Mutating a minibinder against a DNA methyltransferase

The target is methylated-DNA--[protein]-cysteine S-methyltransferase from Anaerovibrio.

Target sequence: MKTDRYLYVTPDGFANLILSVAGGVLTEVSFVKDEARDGLPKAIACHDVPEYARAVNEARESGKGEDAISLAVKWLDIYFAGGRPDFLPPYELRNVTPFRQQVMDLLLAIPYGQTVTYGELAKRLAEQNGRGKMSAQAVGQAVGWNPIGIMIPCHRVLGAGGRLTGYAGGIANKKALLRLENAGSFEAGLLQL

Starting binder: MSEYEKVTYQITKEEFLKIYKKIKKSKDSKIIKVGDIVFIEFGDIKFIVTDYGIFIRRRREER

Predicted complex (target, then binder):
Amino acid sequence: MKTDRYLYVTPDGFANLILSVAGGVLTEVSFVKDEARDGLPKAIACHDVPEYARAVNEARESGKGEDAISLAVKWLDIYFAGGRPDFLPPYELRNVTPFRQQVMDLLLAIPYGQTVTYGELAKRLAEQNGRGKMSAQAVGQAVGWNPIGIMIPCHRVLGAGGRLTGYAGGIANKKALLRLENAGSFEAGLLQL
Amino acid sequence: MSEYEKVTYQITKEEFLKIYKKIKKSKDSKIIKVGDIVFIEFGDIKFIVTDYGIFIRRRREER
């Protein structure tokens, strides 16, 4: 199966994103790794991306407004503008375990501008499975496995006391995502003082 | 067959209700409520019903 990769250029304060599409569906949204530098190569991080990636502008001009890449780009354009996309590009989780799938499904339910703790997720999993308790460590590992960053909102999961315990895209990006969503929630009137 | 076993995407409330009428007739569906989230399993189809969006996961047809 052929995978097409795209580089999405993000606003200041975020690393750029790699978008991957295979078989007409989104398979990856990930921040370019910081190992290439704080001032990332303009187009591509070294070993996690092919020699080149298609520019997002080419995707916008493809004339197919409803394919996975066009929807993903539209979603990100709305999101980084402080808006709330009301759709989700079709995606597939490759090599997902039943437990990881279950965790990803719960992450989808975390509203824009809100957060939950790993303990709260573990409680929800226990309720869903009809069991008493679930390991917060196992939940944390599954959350960190998320291949569809931002759109499956694993950045909305915090440690006890609001700690930013980790993020596959790096703590700086997690903090920036949460700050963006807090500003958007305030403008929408969802956060009252 | 295909590596594309299941695709997840968002559907409208209208689309969900259209499919849900068929599910209500079937006794092989499973409904699990977790707080304000409703999970509905019907064969290879799963719905994730939330206050702000409805998501479906199903096998993608090869076309």

All structures and changes in binding are computed predictions, unconfirmed by measurement.

With the starting binder as the template, what happens with methionine in place of Val7, which contacts target Val25 and Pro90, and serine in place of Phe39, which contacts target Leu106 and Gln128?

Prediction: A large loss, with no reliable pose. Serine probably cannot fill the ring's space, though either mutation could be responsible.

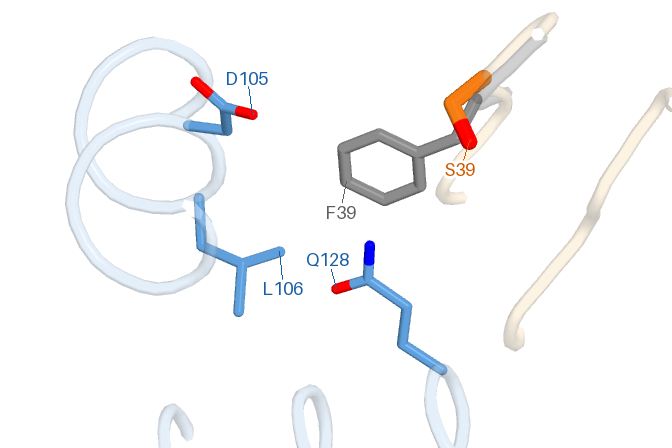
Serine in place of Phe39, overlaid on the template's pose, with the old side chain gray, the new orange, and target Asp105, Leu106 and Gln128 blue. Each close-up shows one of several predicted models, with close polar atoms joined by dashes; the text follows the consensus of the predictions, so the two can differ.

What about alanine in place of Phe39 and tryptophan in place of Tyr52? The tyrosine lies against target Ala109, Ile110 and Pro111 and hydrogen-bonds to the backbone from Leu108 to Ile110.

Prediction: The pair is expected to destabilize the complex greatly. Its placement is uncertain, but alanine may leave a cavity and tryptophan may crowd its neighbors.

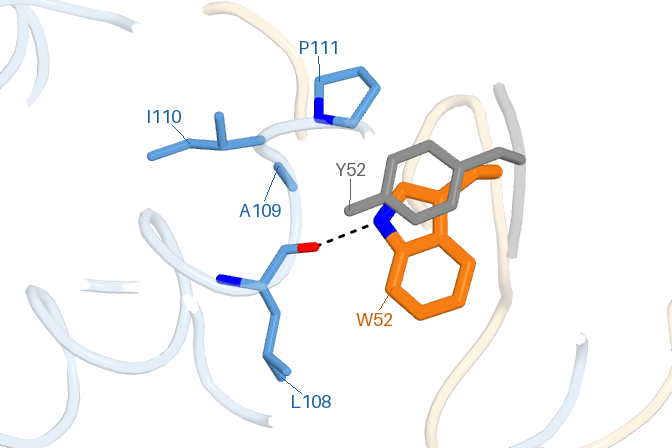
Tryptophan in place of Tyr52, beside target Leu108 to Pro111.

How does a variant fare with lysine in place of Thr8, tryptophan in place of Phe55 and histidine in place of Arg57? On the target, the threonine pairs with Tyr91's backbone, the phenylalanine meets Leu88 and Leu108, and the arginine touches Gln101 and salt-bridges Asp105.

Prediction: Very harmful, with no dependable structure. Mostly uncharged histidine would be a poor salt-bridge partner.

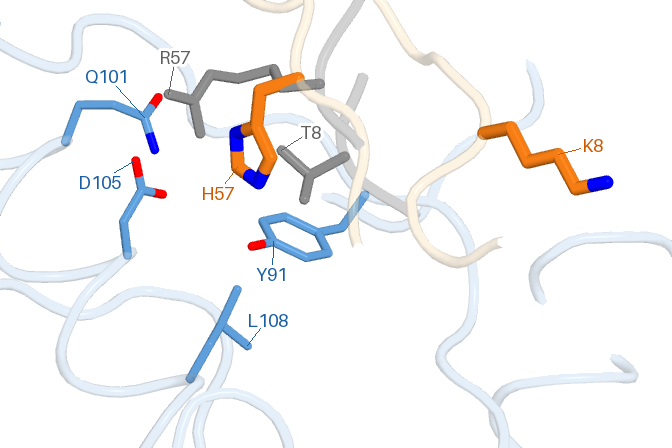
Lysine in place of Thr8 and histidine in place of Arg57, overlaid near target Tyr91 and Asp105.

What follows from alanine in place of Glu5, glutamate in place of Lys6 and methionine in place of Val7? Glu5's backbone hydrogen-bonds to target Glu92, and Lys6 grazes target Tyr91 and Glu92.

Prediction: Harmless overall, and the template stays. Methionine keeps target Val25 but loses Pro90, while the other two make only faint contact. This tolerance points to Phe39 as the likelier source of the first variant's loss.

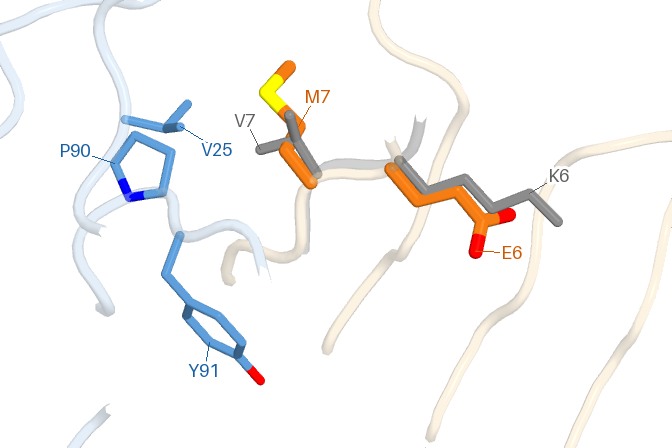
Methionine in place of Val7 and glutamate in place of Lys6, near target Val25, Pro90 and Tyr91.

What of phenylalanine in place of Tyr4, which rests on target Met1, Ala22 and Glu92, with serine in place of the salt-bridging Arg57?

Prediction: A large loss, leaving the binder's position unresolved. Short, neutral serine presumably cannot replace the bridge to target Asp105.

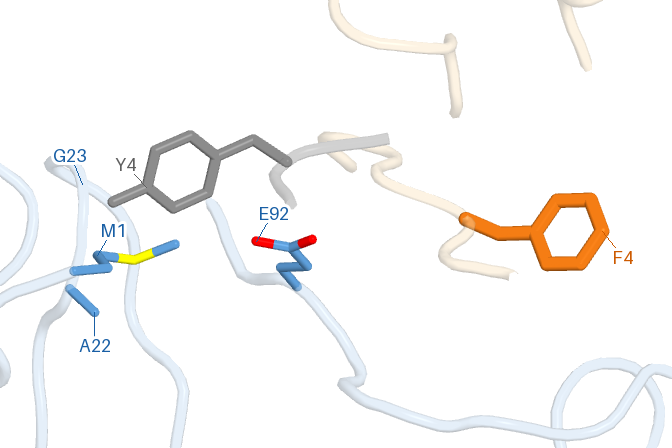
Phenylalanine in place of Tyr4, overlaid near target Met1, Ala22 and Glu92.

What if there is phenylalanine in place of Tyr9, which touches target Pro90, and lysine in place of Ile48, which touches target Asp105?

Prediction: Strongly destabilizing, with no trustworthy pose. Despite the nearby acid, burying lysine's charge may be costly, though the missing hydroxyl could also matter.

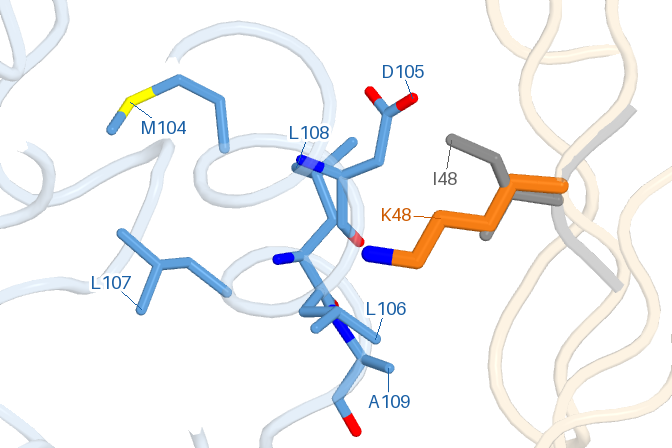
Lysine in place of Ile48, overlaid near target Met104 to Ala109.

How about tyrosine in place of Lys6, at the interface's fringe, and leucine in place of Thr8, the partner of target Tyr91?

Prediction: A loss. Tyrosine stays peripheral, while leucine keeps the backbone pairing and reaches target Leu108. Binder Gln10 and Val34, however, lose contacts with target Asp86 and Glu127 respectively, perhaps outweighing the added packing.

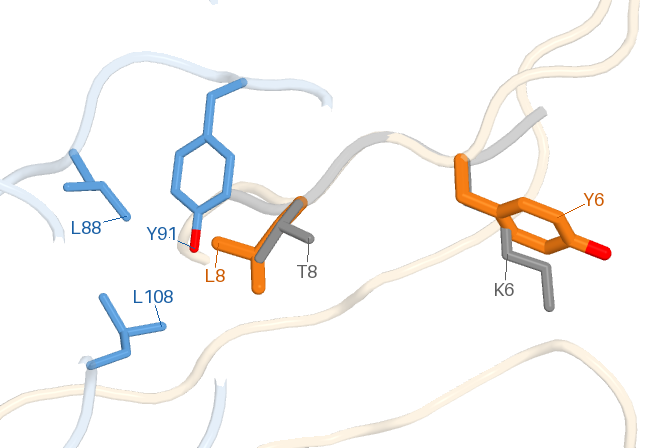
Leucine in place of Thr8 and tyrosine in place of Lys6, near target Leu88, Tyr91 and Leu108.

What comes of lysine in place of Tyr4, tryptophan in place of Val7 and glycine in place of Arg57, whose target contacts include Ala22, Pro90 and Asp105 respectively?

Prediction: Very harmful, and the contacts cannot be read reliably. Glycine removes the bridging charge and may loosen its strand.

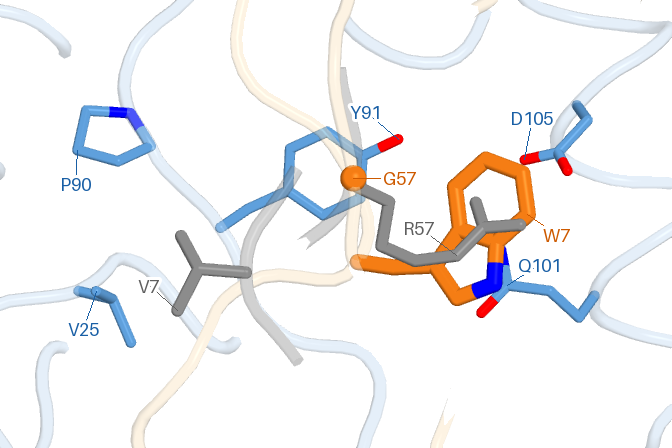
Tryptophan in place of Val7 and glycine in place of Arg57, overlaid near target Val25, Pro90 and Asp105.

And lysine in place of Tyr4 with aspartate in place of Gly35 and phenylalanine in place of Tyr52? Gly35 skims target Glu127, while Tyr52 hydrogen-bonds to the target's backbone.

Prediction: This variant is expected to stabilize the complex, and it becomes the template. Binder Asp35 salt-bridges target Arg124, although like-charged Glu127 is close. Binder Phe52 keeps its packing without the hydrogen bonds, and Lys4 has no lasting contact. The new bridge plausibly drives the gain, but no mutation is isolated.

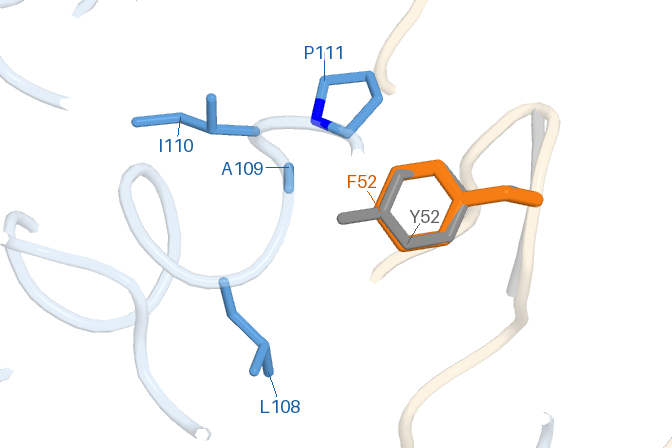
Phenylalanine in place of Tyr52, beside target Leu108 to Pro111.

What happens with serine in place of Glu5, now against like-charged target Glu92, and tyrosine in place of Phe39, against target Leu106 and Gln128?

Prediction: A large loss. Serine hydrogen-bonds to target Glu92, but tyrosine only brushes the ring's former partners, suggesting its hydroxyl fits poorly.

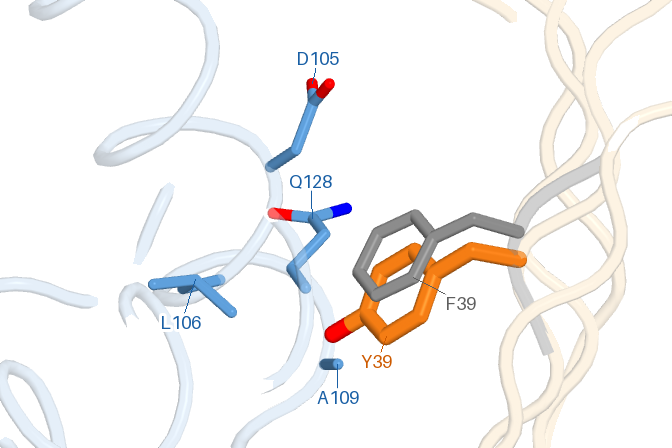
Tyrosine in place of Phe39, near target Leu106 and Gln128.

What about arginine in place of Asp35, the partner of target Arg124, plus serine in place of Phe39?

Prediction: Strongly destabilizing. Arginine bridges to target Glu127 but approaches positive Lys123 and Arg124. Serine makes no steady contact, the pose shifts, and binder Phe52 loses target Ile110 and Pro111. Repulsion and lost packing may both contribute.

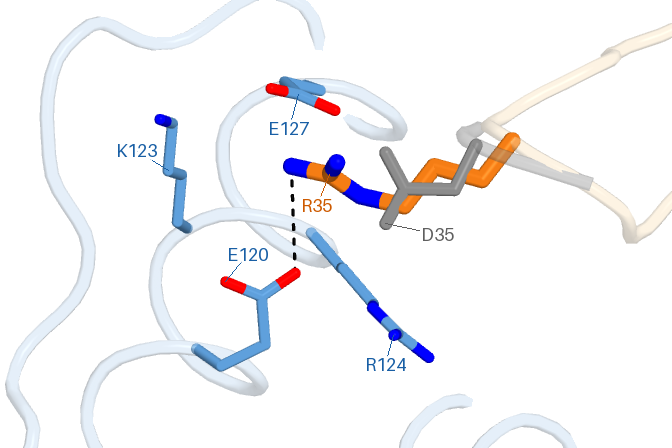
Arginine in place of Asp35, near target Lys123, Arg124 and Glu127.

How does the complex respond to serine in place of Ile32, now only grazing target Gln128, and glutamate in place of the bridging Arg57?

Prediction: A large loss, without a credible pose. Glutamate would probably repel target Asp105.

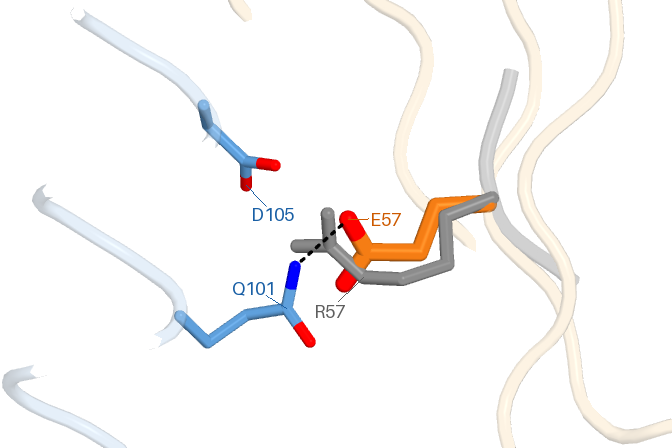
Glutamate in place of Arg57, near target Gln101 and Asp105.

What of leucine in place of Phe52, which covers target Ala109 to Pro111, and threonine in place of Arg57?

Prediction: Very harmful. Leucine misses target Ile110, and threonine merely brushes target Gln101, with no salt bridge. Both seem too small for these sites, and contacts at binder Val7 and Gln10 change too.

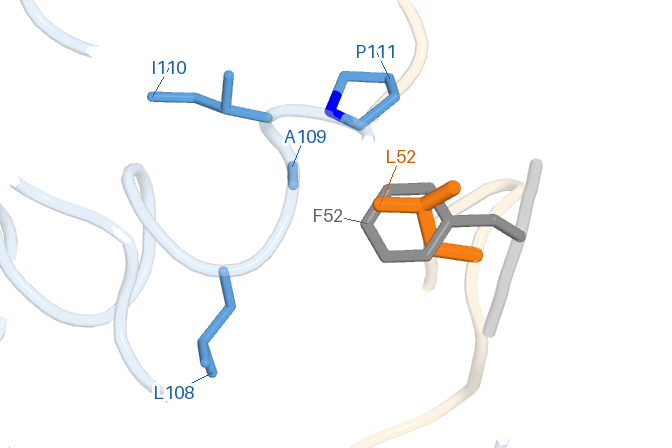
Leucine in place of Phe52, beside target Leu108 to Pro111.

What follows from aspartate in place of Gln10, leucine in place of Ile32 and isoleucine in place of Thr50? On the target, the glutamine hydrogen-bonds to Asp86's backbone and touches Phe87 and Leu88, the original isoleucine skims Gln128, and the threonine meets Ala109.

Prediction: A large loss, with uncertain geometry. Aspartate lacks glutamine's reach and hydrogen-bond donor, which is one possible cause.

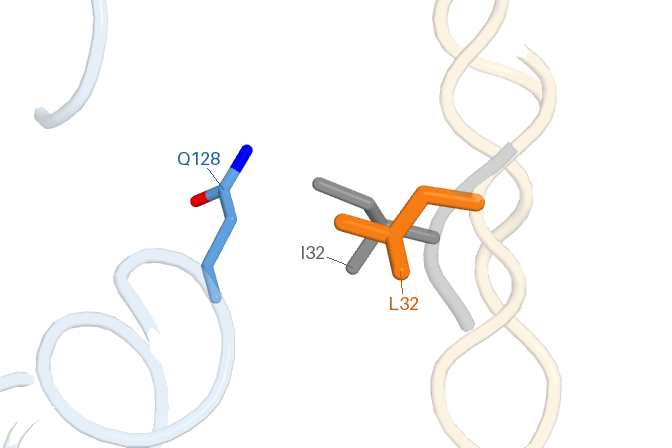
Leucine in place of Ile32, overlaid near target Gln128.

What about alanine in place of Lys33, lysine in place of Arg57 and alanine in place of Arg60? Lys33 has no regular partner, Arg57 bridges to target Asp105, and Arg60 hydrogen-bonds to target Gly23's backbone.

Prediction: Strongly destabilizing, with no reliable placement. Charge alone may not suffice at position 57, although either alanine could share the blame.

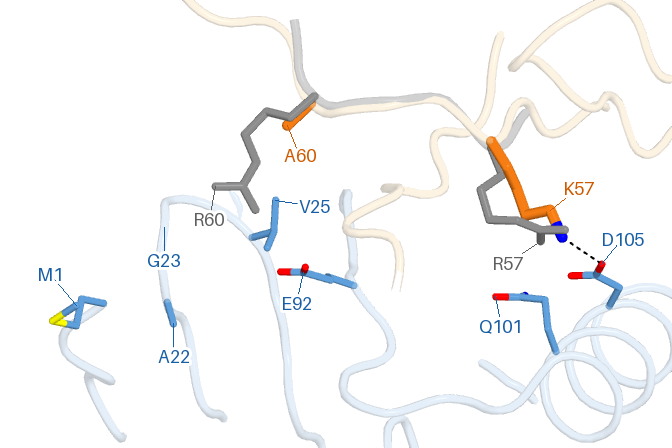
Lysine in place of Arg57 and alanine in place of Arg60, near target Gly23 and Asp105.

How does a variant fare with arginine in place of Glu5, beside target Glu92, and phenylalanine in place of Lys6, lightly touching target Tyr91 and Glu92?

Prediction: A gain, and both mutations enter the template. Arginine salt-bridges target Glu92 despite nearby Arg94, phenylalanine stays marginal, and binder Val7 loses target Val25. Turning repulsion into attraction is the likeliest explanation, though untested alone.

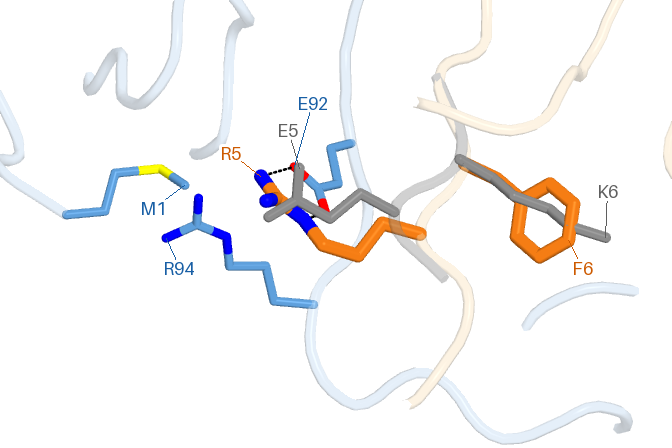
Arginine in place of Glu5 and phenylalanine in place of Lys6, near target Glu92 and Arg94.

What comes of lysine in place of Val7, which contacts target Pro90, and asparagine in place of Ile37, which contacts target Ala109?

Prediction: Harmful. Lysine trades target Pro90 for Val25, and asparagine scarcely reaches target Ala109. These nonpolar spots probably prefer nonpolar partners.

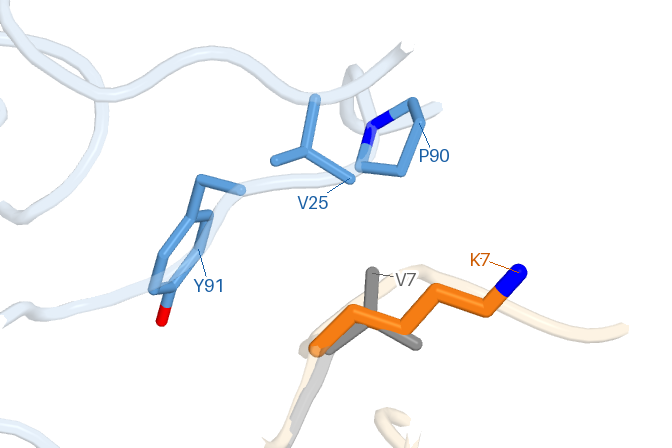
Lysine in place of Val7, near target Val25 and Pro90.

What happens with glutamine in place of Ile32, threonine in place of Val38 and aspartate in place of Glu62? Only Ile32 has a steady contact, with target Gln128.

Prediction: Essentially neutral, so the template stays. Glutamine keeps that contact and adds a hydrogen bond to the backbone, while the others remain unengaged. The contacts do not explain why the bond brings no gain.

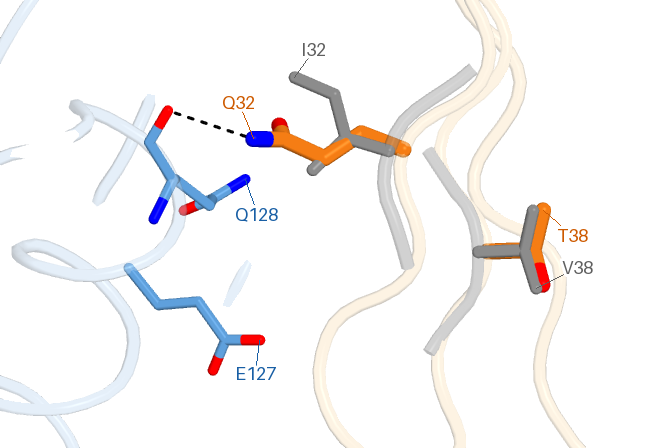
Glutamine in place of Ile32 and threonine in place of Val38, near target Glu127 and Gln128.

The best design carries Lys4, Arg5, Phe6, Asp35 and Phe52, with a confidently modelled interface and a large predicted gain over the start.

Final binder: MSEKRFVTYQITKEEFLKIYKKIKKSKDSKIIKVDDIVFIEFGDIKFIVTDFGIFIRRRREER

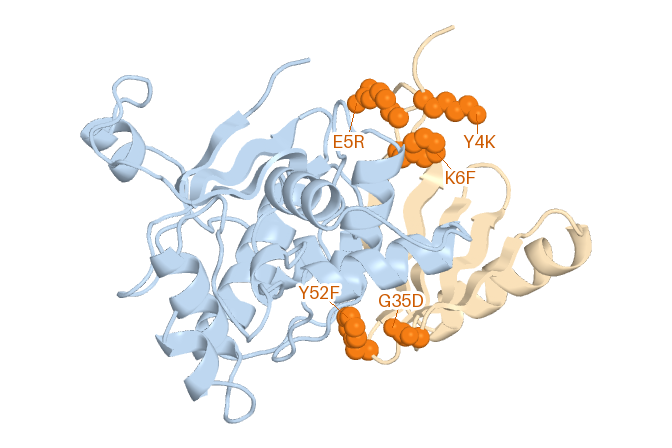
The final complex, with the target pale blue, the binder pale orange and mutated side chains as orange spheres.

The predictions favor keeping binder Phe39 against target Leu106 and Gln128, and binder Arg57 paired with target Asp105. Every variant replacing either shows a large predicted loss, even with tyrosine or lysine respectively, though always alongside other mutations. Around them, binder Ile37, Ile48, Thr50, Phe55 and an aromatic ring at position 52 supply packing. Binder Thr8 and Gln10 hydrogen-bond to the target's backbone, and position 7 appears to suit a modest nonpolar side chain.

At the edges, the predictions favor complementary charges: an acid at binder position 35 for target Arg124, and arginine at position 5 for target Glu92. They argue against shrinking the central side chains, putting polar groups at binder positions 37, 39 or 48, or giving up established contacts for a new one.